# Shaping a nanobody against UPF0102 protein B5M54_03255

The target was B5M54_03255, a UPF0102 family protein from unclassified Candidatus Aminicenantes.

Target sequence: MPAVTKNTLQEKEDKKSYGHKGELLAVRYLQRKKYDVLETNFRFGRGEIDIIAKDKDTLVFVEVKTRRNEVFGYPEEGVNRQKQKQIKAVARGYLFQKKVKAASIRFDVIAVCYRSPEDYSIHHIPDAF

Starting nanobody (VHH): QWQLVESGGGLVQAGGSLRLSCTASGRIFSDDVMGWYRQTAGNEREWVAFILSERYRNYADSVKGRFTISRDNAKNTVYLQMNSLKPEDTAVYYCARYSFDDDTGLLTLYWGQGTPVTVSS

Here is the predicted structure of the unmutated complex.
């Protein structure tokens, strides 16, 4: 008998929410570090940048990665060359749309690693690629 | 004279179509973003569509589904196919080219002189 029907629904909700929550946690993390978060989920064609922020005079494009407990992955291993090219292409679209002039730009990774929905760690890798 | 030369504008009835072309006098590099802005009297220029490649194209919400942007790097040309035109699309259309030099950080935005489009009701 499925005495764990509620647990199964909670697992679906947890999986669905971790990615979204991870992006929100990354935004909060950057704001606490005094970054100016300019935009989230910017799209260019089929590509997307999770967070665009400003660290003083540097325009920072951030890829957010989320992982659940007992499964590890390092941010530098999780952003392959093709994904890096996609992110850089999308960044060029942002520069065009905002008519950005003369800027330092940087590409960061933020990994959010959950042990549980309320127990997580954040690993920020500036200038990741 | 001009770095970017637009053509294809004119007067058209609502529901009609126009195709704008923009030819650059110099070589367009594959990592340049090309696109179109438009301007109505008394307003700032607003972006309409821009393209890096076939996979990277964006459209303003007001034109999505009606306009298609494309580019031909061998001809140094970008196109805007405008279908199902509405009176609200009446504007001067400007081609724009955005070049970014990774080594110097220099960003250069080139504008054409504009091509008028009038959509009559």
């Amino acid at each position: 008998m499925p005495a764990v029907t509620k647990n199964t629904l909670q697992e679906k909700e947890d999986k669905k929410s971790y990615g979204h929550k991870g992006e929100l946690l990354a935004v909060r993390y950057l704001q606490r570090k005094k970054y100016d978060v300019l935009e989230t989920n910017f799209r260019f064609g089929r590509g997307e940048i999770d967070i665009i922020a400003k660290d003083k005079d540097t325009l920072v494009f951030v890829e957010v990665k989320t992982r659940r407990n007992e499964v590890f992955g390092y941010p530098e291993e999780g952003v392959n060359r093709q994904k890096q090219k996609q992110i850089k292409a999308v960044a060029r679209g942002y520069l065009f749309q905002k008519k950005v002039k003369a800027a330092s730009i940087r590409f960061d990774v933020i990994a959010v690693c959950y042990r549980s929905p309320e127990d997580y760690s954040i690993h920020h890798i500036p200038d990741a690629f | 004279q001009w770095q970017l030369v637009e053509s294809g504008g004119g007067l058209v009835q609502a529901g009609g179509s126009l195709r704008l072309s923009c030819t650059a006098s110099g070589r367009i590099f594959s990592d340049d973003v090309m696109g179109w802005y438009r301007q109505t009297a008394g307003n700032e220029r607003e972006w309409v569509a821009f393209i890096l490649s076939e996979r990277y194209r964006n459209y303003a919400d007001s034109v999505k589904g009606r306009f298609t942007i494309s580019r031909d790097n061998a001809k140094n040309t970008v196109y805007l196919q405008m279908n199902s035109l509405k009176p609200e699309d009446t504007a001067v259309y400007y081609c724009a080219r955005y070049s970014f030099d990774d080594d110097t950080g220099l960003l250069t935005l080139y504008w054409g002189q504009g091509t008028p489009v009038t959509v009559s009701s």

The site centred on a target helix carrying A89, R92 and F96, flanked by a strand bearing F44 and a loop bearing K99 and K101. Numbering is sequential along each chain and follows no antibody scheme. Every structure and binding verdict here came from computation rather than experiment.

Each trial made one substitution in the working design, the best nanobody up to that point, and was judged against it.

## Around the target's helix and its flanks

Trial 1, Y56V, replaced a CDR2 tyrosine that rested against target F44, Q86 and A89. The variant was predicted to bind far more weakly. It could not be placed reliably on the target, but a short, branched valine probably failed to span the strand and helix as the ring had.

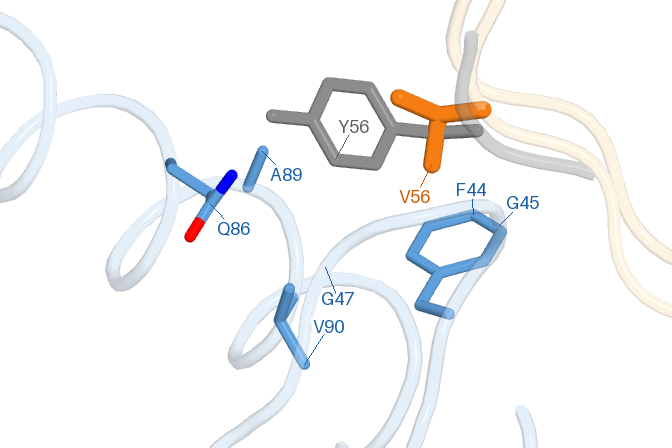
Y56V laid onto the earlier pose, with the old side chain gray, the new one orange and target residues, including F44, Q86 and A89, blue. Only one of the repeated predictions is pictured each time, with dashes for its possible hydrogen bonds; only those that persist from model to model count as bonds in the text.

In trial 2, V33Y changed a CDR1 valine lying against target R92 and F96. This was predicted to impair binding severely. No dependable model of the complex emerged; a plausible reading is that tyrosine needed more room than the helix left.

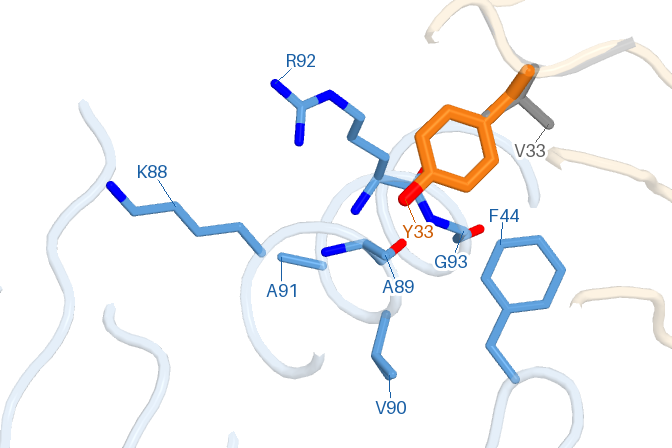
V33Y overlaid on the earlier pose, near target F44, A89, R92 and G93.

Trial 3 tested L109I in CDR3, where leucine contacted target K99. The substitution was predicted to be strongly deleterious. Isoleucine met target K101 instead, while nanobody N58 lost its hydrogen bond to the target G45 backbone and nanobody Y98 lost its packing against target V100. Isoleucine branches closer to the backbone than leucine, and that difference in shape may have shifted the wider interface.

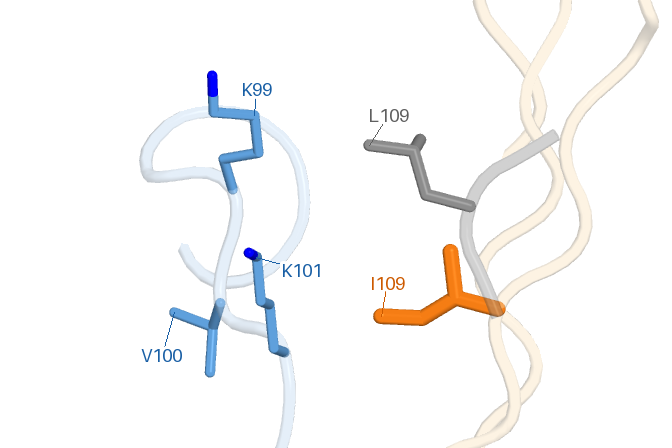
L109I beside target K99, V100 and K101.

Trial 4, A96P, altered the alanine at the base of CDR3 that touched target F96. The variant was expected to be a much weaker binder. Its position on the target was uncertain. Proline restricts the backbone and lacks an amide hydrogen, so it may have distorted the foot of the loop.

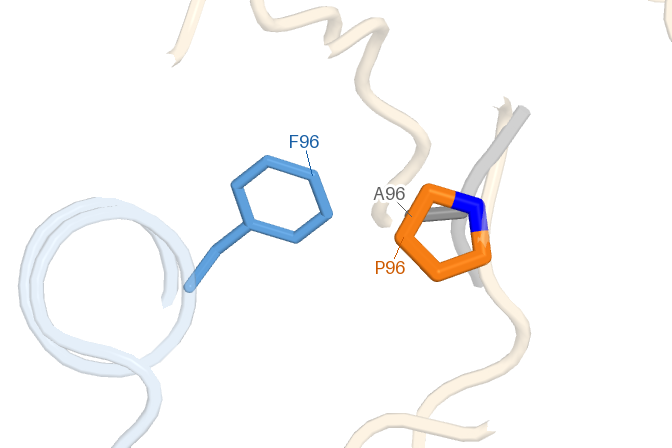
A96P superimposed on the earlier pose, beside target F96.

In trial 5, G35L added a side chain to a CDR1 glycine that only grazed target F96. It was predicted to diminish binding sharply, and no trustworthy pose was obtained. Leucine probably intruded on space needed by the target's ring or by nearby nanobody residues. The starting sequence remained the working design.

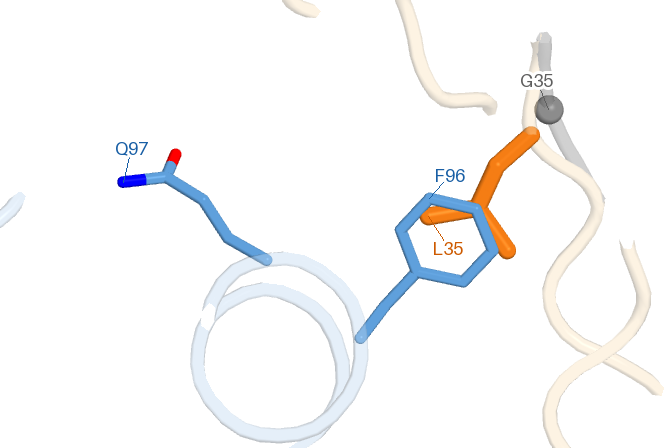
G35L laid onto the earlier pose, near target F96 and Q97.

Trial 6 made R57I in CDR2, where the arginine's backbone was hydrogen-bonded to that of target G45. The substitution was predicted to improve binding and entered the working design. Isoleucine only brushed target F44 and G45 in this model, so the contacts did not explain the gain.

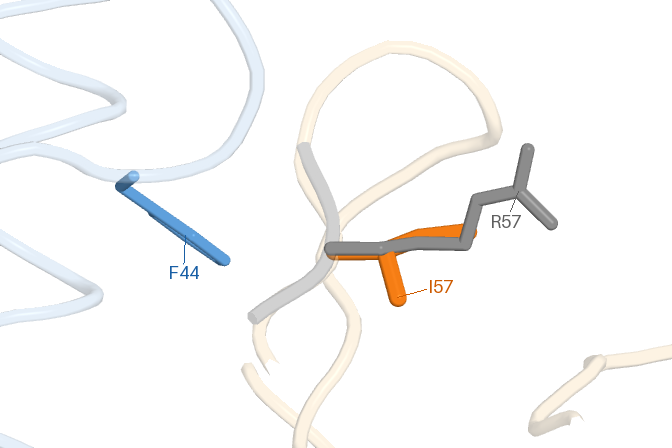
R57I beside target F44.

Trial 7 returned to the CDR3 alanine against target F96, this time with A96V. The change was predicted to be neutral and was not kept. Valine preserved the contact, suggesting that proline's trouble lay in its backbone geometry more than its size.

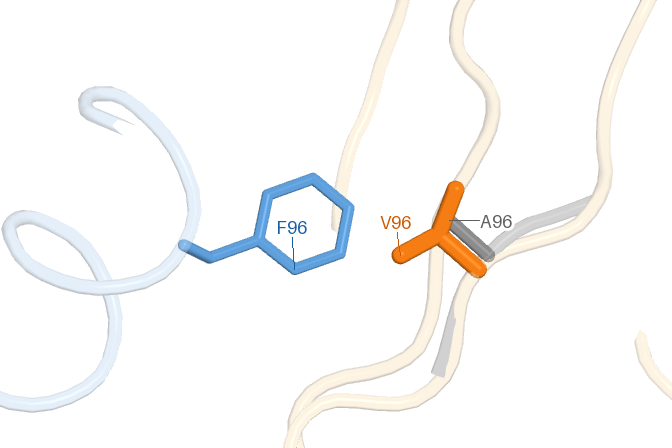
A96V beside target F96.

In trial 8, D31W replaced a CDR1 aspartate that, in the working design, made only glancing contact with target R92. Predicted binding was essentially unchanged, and aspartate stayed. Tryptophan can stack on arginine, but here it also just skimmed target R92, apparently leaving its large ring unused.

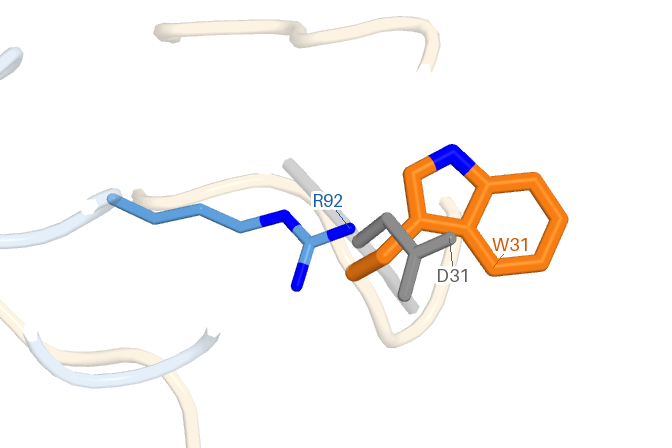
D31W near target R92.

## CDR2 and CDR3 at the edges of the site

Trial 9, S53D, changed a CDR2 serine with no consistent target contact. The variant was expected to bind about equally well and was set aside. Aspartate did not engage the target either, and a new contact between nanobody R55 and target R46 seemed to count for little.

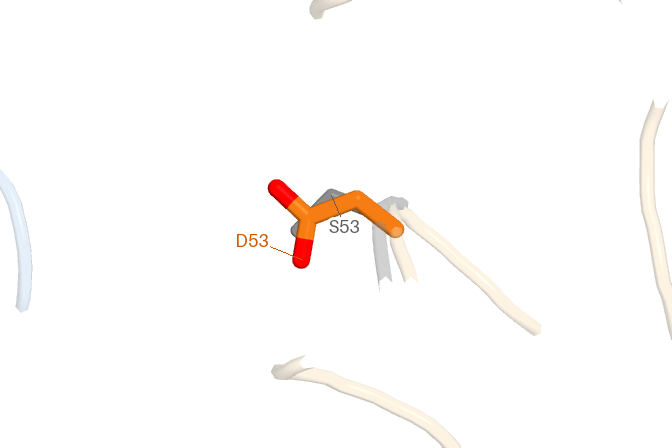
S53D, with no target residue close enough to be drawn.

Trial 10 introduced L107S in CDR3, where leucine leaned on target V100 and K101. This was predicted to boost binding, and it joined R57I in the working design. Serine formed a hydrogen bond to the backbone of target A102. The exposed main chain of this target loop probably suited a small polar partner better than a bulky hydrophobic one.

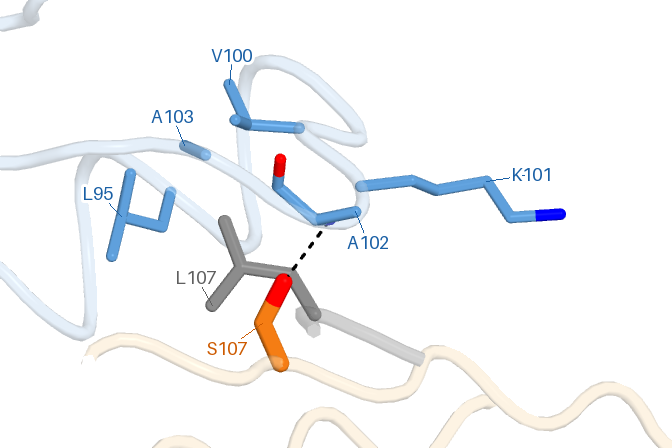
L107S alongside target V100, K101, A102 and A103.

In trial 11, Y56W enlarged the CDR2 ring that sat against target F44, Q86 and A89. The variant was predicted to bind more weakly, so tyrosine was retained. Tryptophan kept those neighbours and also reached target G47 and V90, showing that more contact need not mean a better fit. With valine faring much worse, the position appeared to suit the size and shape of tyrosine.

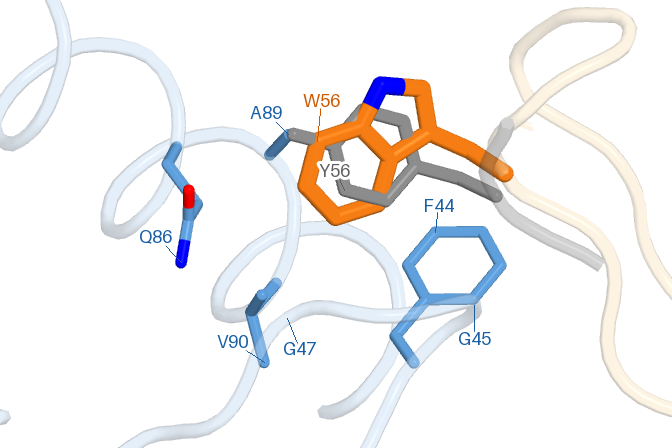
Y56W among target F44, G47, Q86, A89 and V90.

Trial 12, I51V, shortened a CDR2 isoleucine that scarcely reached target F44. It was predicted to be neutral and was not carried forward. Valine made the same marginal contact, so the missing methyl group had probably contributed little.

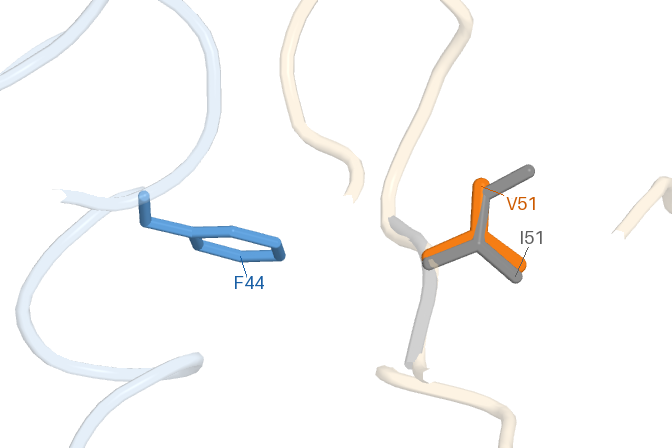
I51V near target F44.

## CDR3 and the surface around target R92

Trial 13 made D102F, replacing a CDR3 aspartate that formed a salt bridge with target R92. The variant was predicted to bind more tightly and became the working design. Phenylalanine settled against target K88, R92, L95, I105 and F107. Covering these hydrophobic residues and the carbon stems of lysine and arginine probably outweighed the lost charge pair.

Other contacts moved too, and may have contributed. Nanobody Y98, G105 and S107 gained hydrogen bonds to the target backbone at L95, A103 and V100, respectively. In the nanobody framework, Y37 lost its hydrogen bonds to the backbone of target F96 and Q97, and W111 came away from target K99.

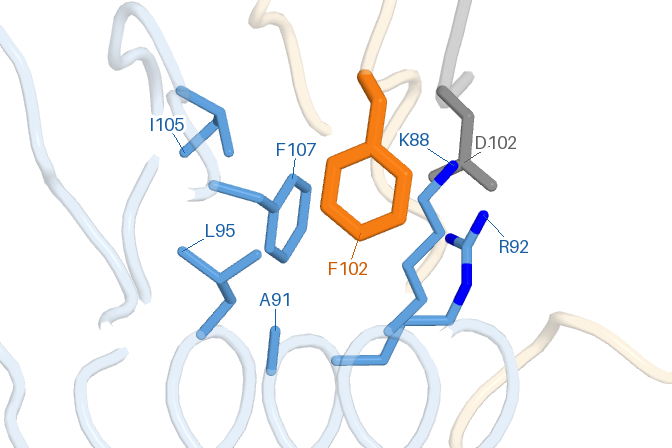
D102F among target K88, R92, L95, I105 and F107.

In trial 14, F100Y added a hydroxyl to a CDR3 phenylalanine that lay against target L95 and I105 and hydrogen-bonded through its backbone to target R92. Predicted binding held steady, and phenylalanine stayed. Tyrosine kept those contacts and bonded to the target A103 backbone, while nanobody D31 and Y37 also gained hydrogen bonds. However, nanobody Y98 and G105 lost the bonds acquired in trial 13, and nanobody F102 parted from target L95. The gains and losses plausibly cancelled.

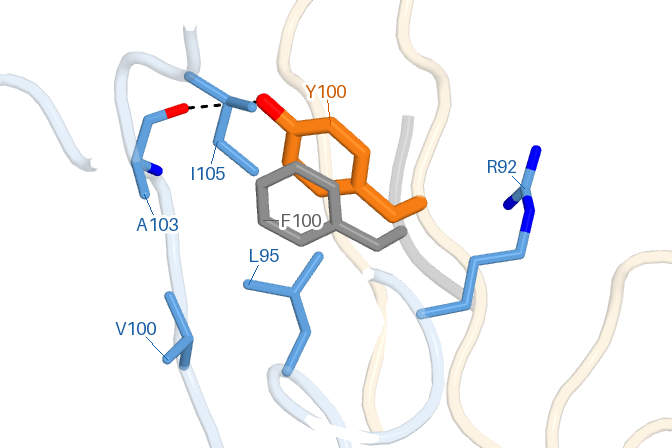
F100Y beside target R92, L95, A103 and I105.

## The target's loops and neighbouring surface

Trial 15, R55E, reversed the charge of a CDR2 arginine that shared a backbone hydrogen bond with target R46 and sat near its positive charge. The substitution was predicted to be neutral and was not adopted. Glutamate kept the backbone bond, pressed against target R46 and formed a salt bridge with it. Competition from water may have left this pairing with little net benefit.

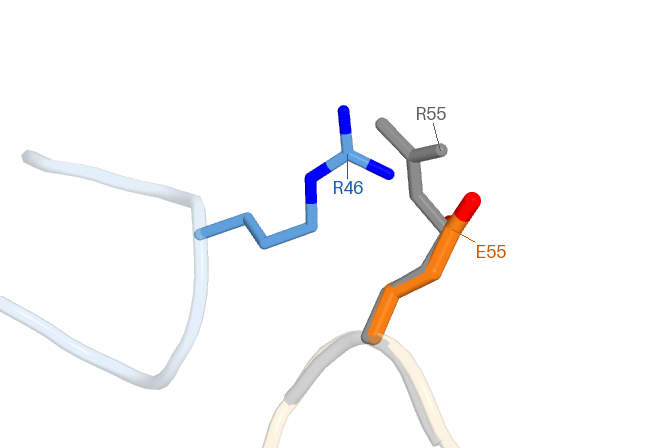
R55E beside target R46.

Trial 16 tested L106Q at a CDR3 leucine that lightly touched target K101 and A102. The variant was expected to be neither a stronger nor a weaker binder, and leucine remained. Glutamine was equally peripheral, which probably explained why polarity mattered so little.

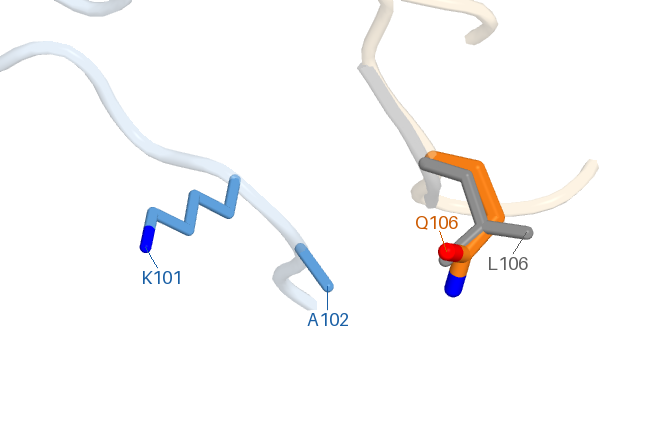
L106Q near target K101 and A102.

In trial 17, F102L replaced the CDR3 ring lying against target K88, R92, L95, I105 and F107. Binding was predicted to stay about the same, so phenylalanine was kept. Leucine still contacted target K88, R92 and I105. The advantage over aspartate therefore seemed to come from hydrophobic bulk, with no need for an aromatic ring.

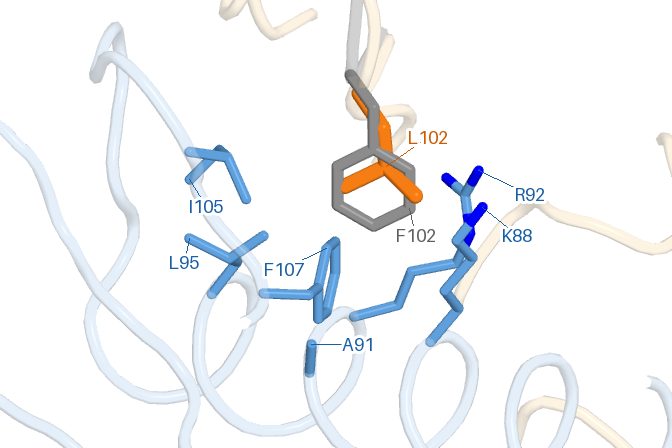
F102L among target K88, R92, L95, I105 and F107.

Trial 18, R55D, revisited the CDR2 arginine whose backbone paired with the like-charged target R46. It was predicted to have no appreciable effect on binding, and arginine stayed. Like glutamate, aspartate retained the backbone bond and added packing and a salt bridge with target R46. The bond common to all three residues may have mattered more than their charge.

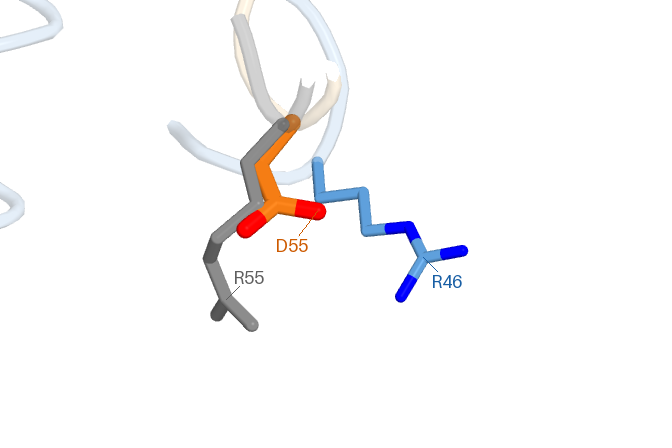
R55D beside target R46.

## The assembled interface

The best design overall carried R57I/L107S/D102F. It was predicted to bind far more tightly than the starting nanobody, and its interface was modelled with confidence.

Final nanobody: QWQLVESGGGLVQAGGSLRLSCTASGRIFSDDVMGWYRQTAGNEREWVAFILSERYINYADSVKGRFTISRDNAKNTVYLQMNSLKPEDTAVYYCARYSFDFDTGLSTLYWGQGTPVTVSS

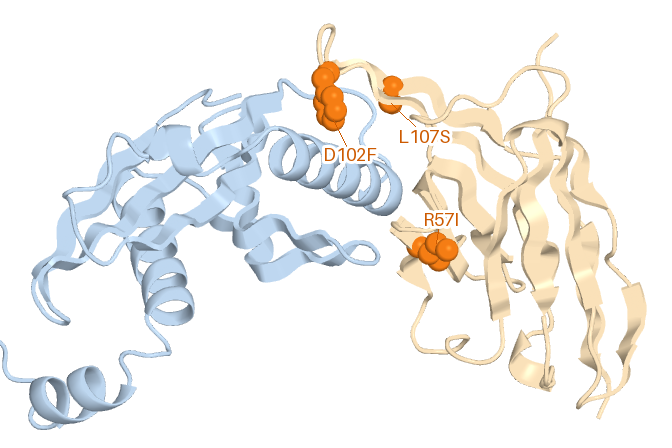
The final complex, with the target pale blue, the nanobody pale orange and the R57I/L107S/D102F side chains as orange spheres.

The predictions favored a binder that fitted closely around target F44 and F96. Nanobody F50, L52, Y56 and N58 lay against the former, and V33, Y37, F50, A96 and Y98 against the latter. Tyrosine was the best residue tried at binder position 56, while compact residues suited the helix face: valine at 33, glycine at 35, and alanine or valine at 96.

In CDR3, the predictions favored hydrophobic phenylalanine or leucine at 102 for the patch around target I105, a small polar serine at 107 for the target's loop backbone, and leucine at 109 against target K99. In CDR2, isoleucine was preferred to arginine at 57 for no evident reason, as the final model showed the same backbone bond to target G45 that arginine had made.

By these predictions, the binder changes to avoid were added bulk at 33 or 35, proline at 96, isoleucine at 109, and valine or tryptophan at 56. Substitutions at the lightly engaged positions 31, 51, 53 and 106 offered little, as did a new salt bridge from position 55.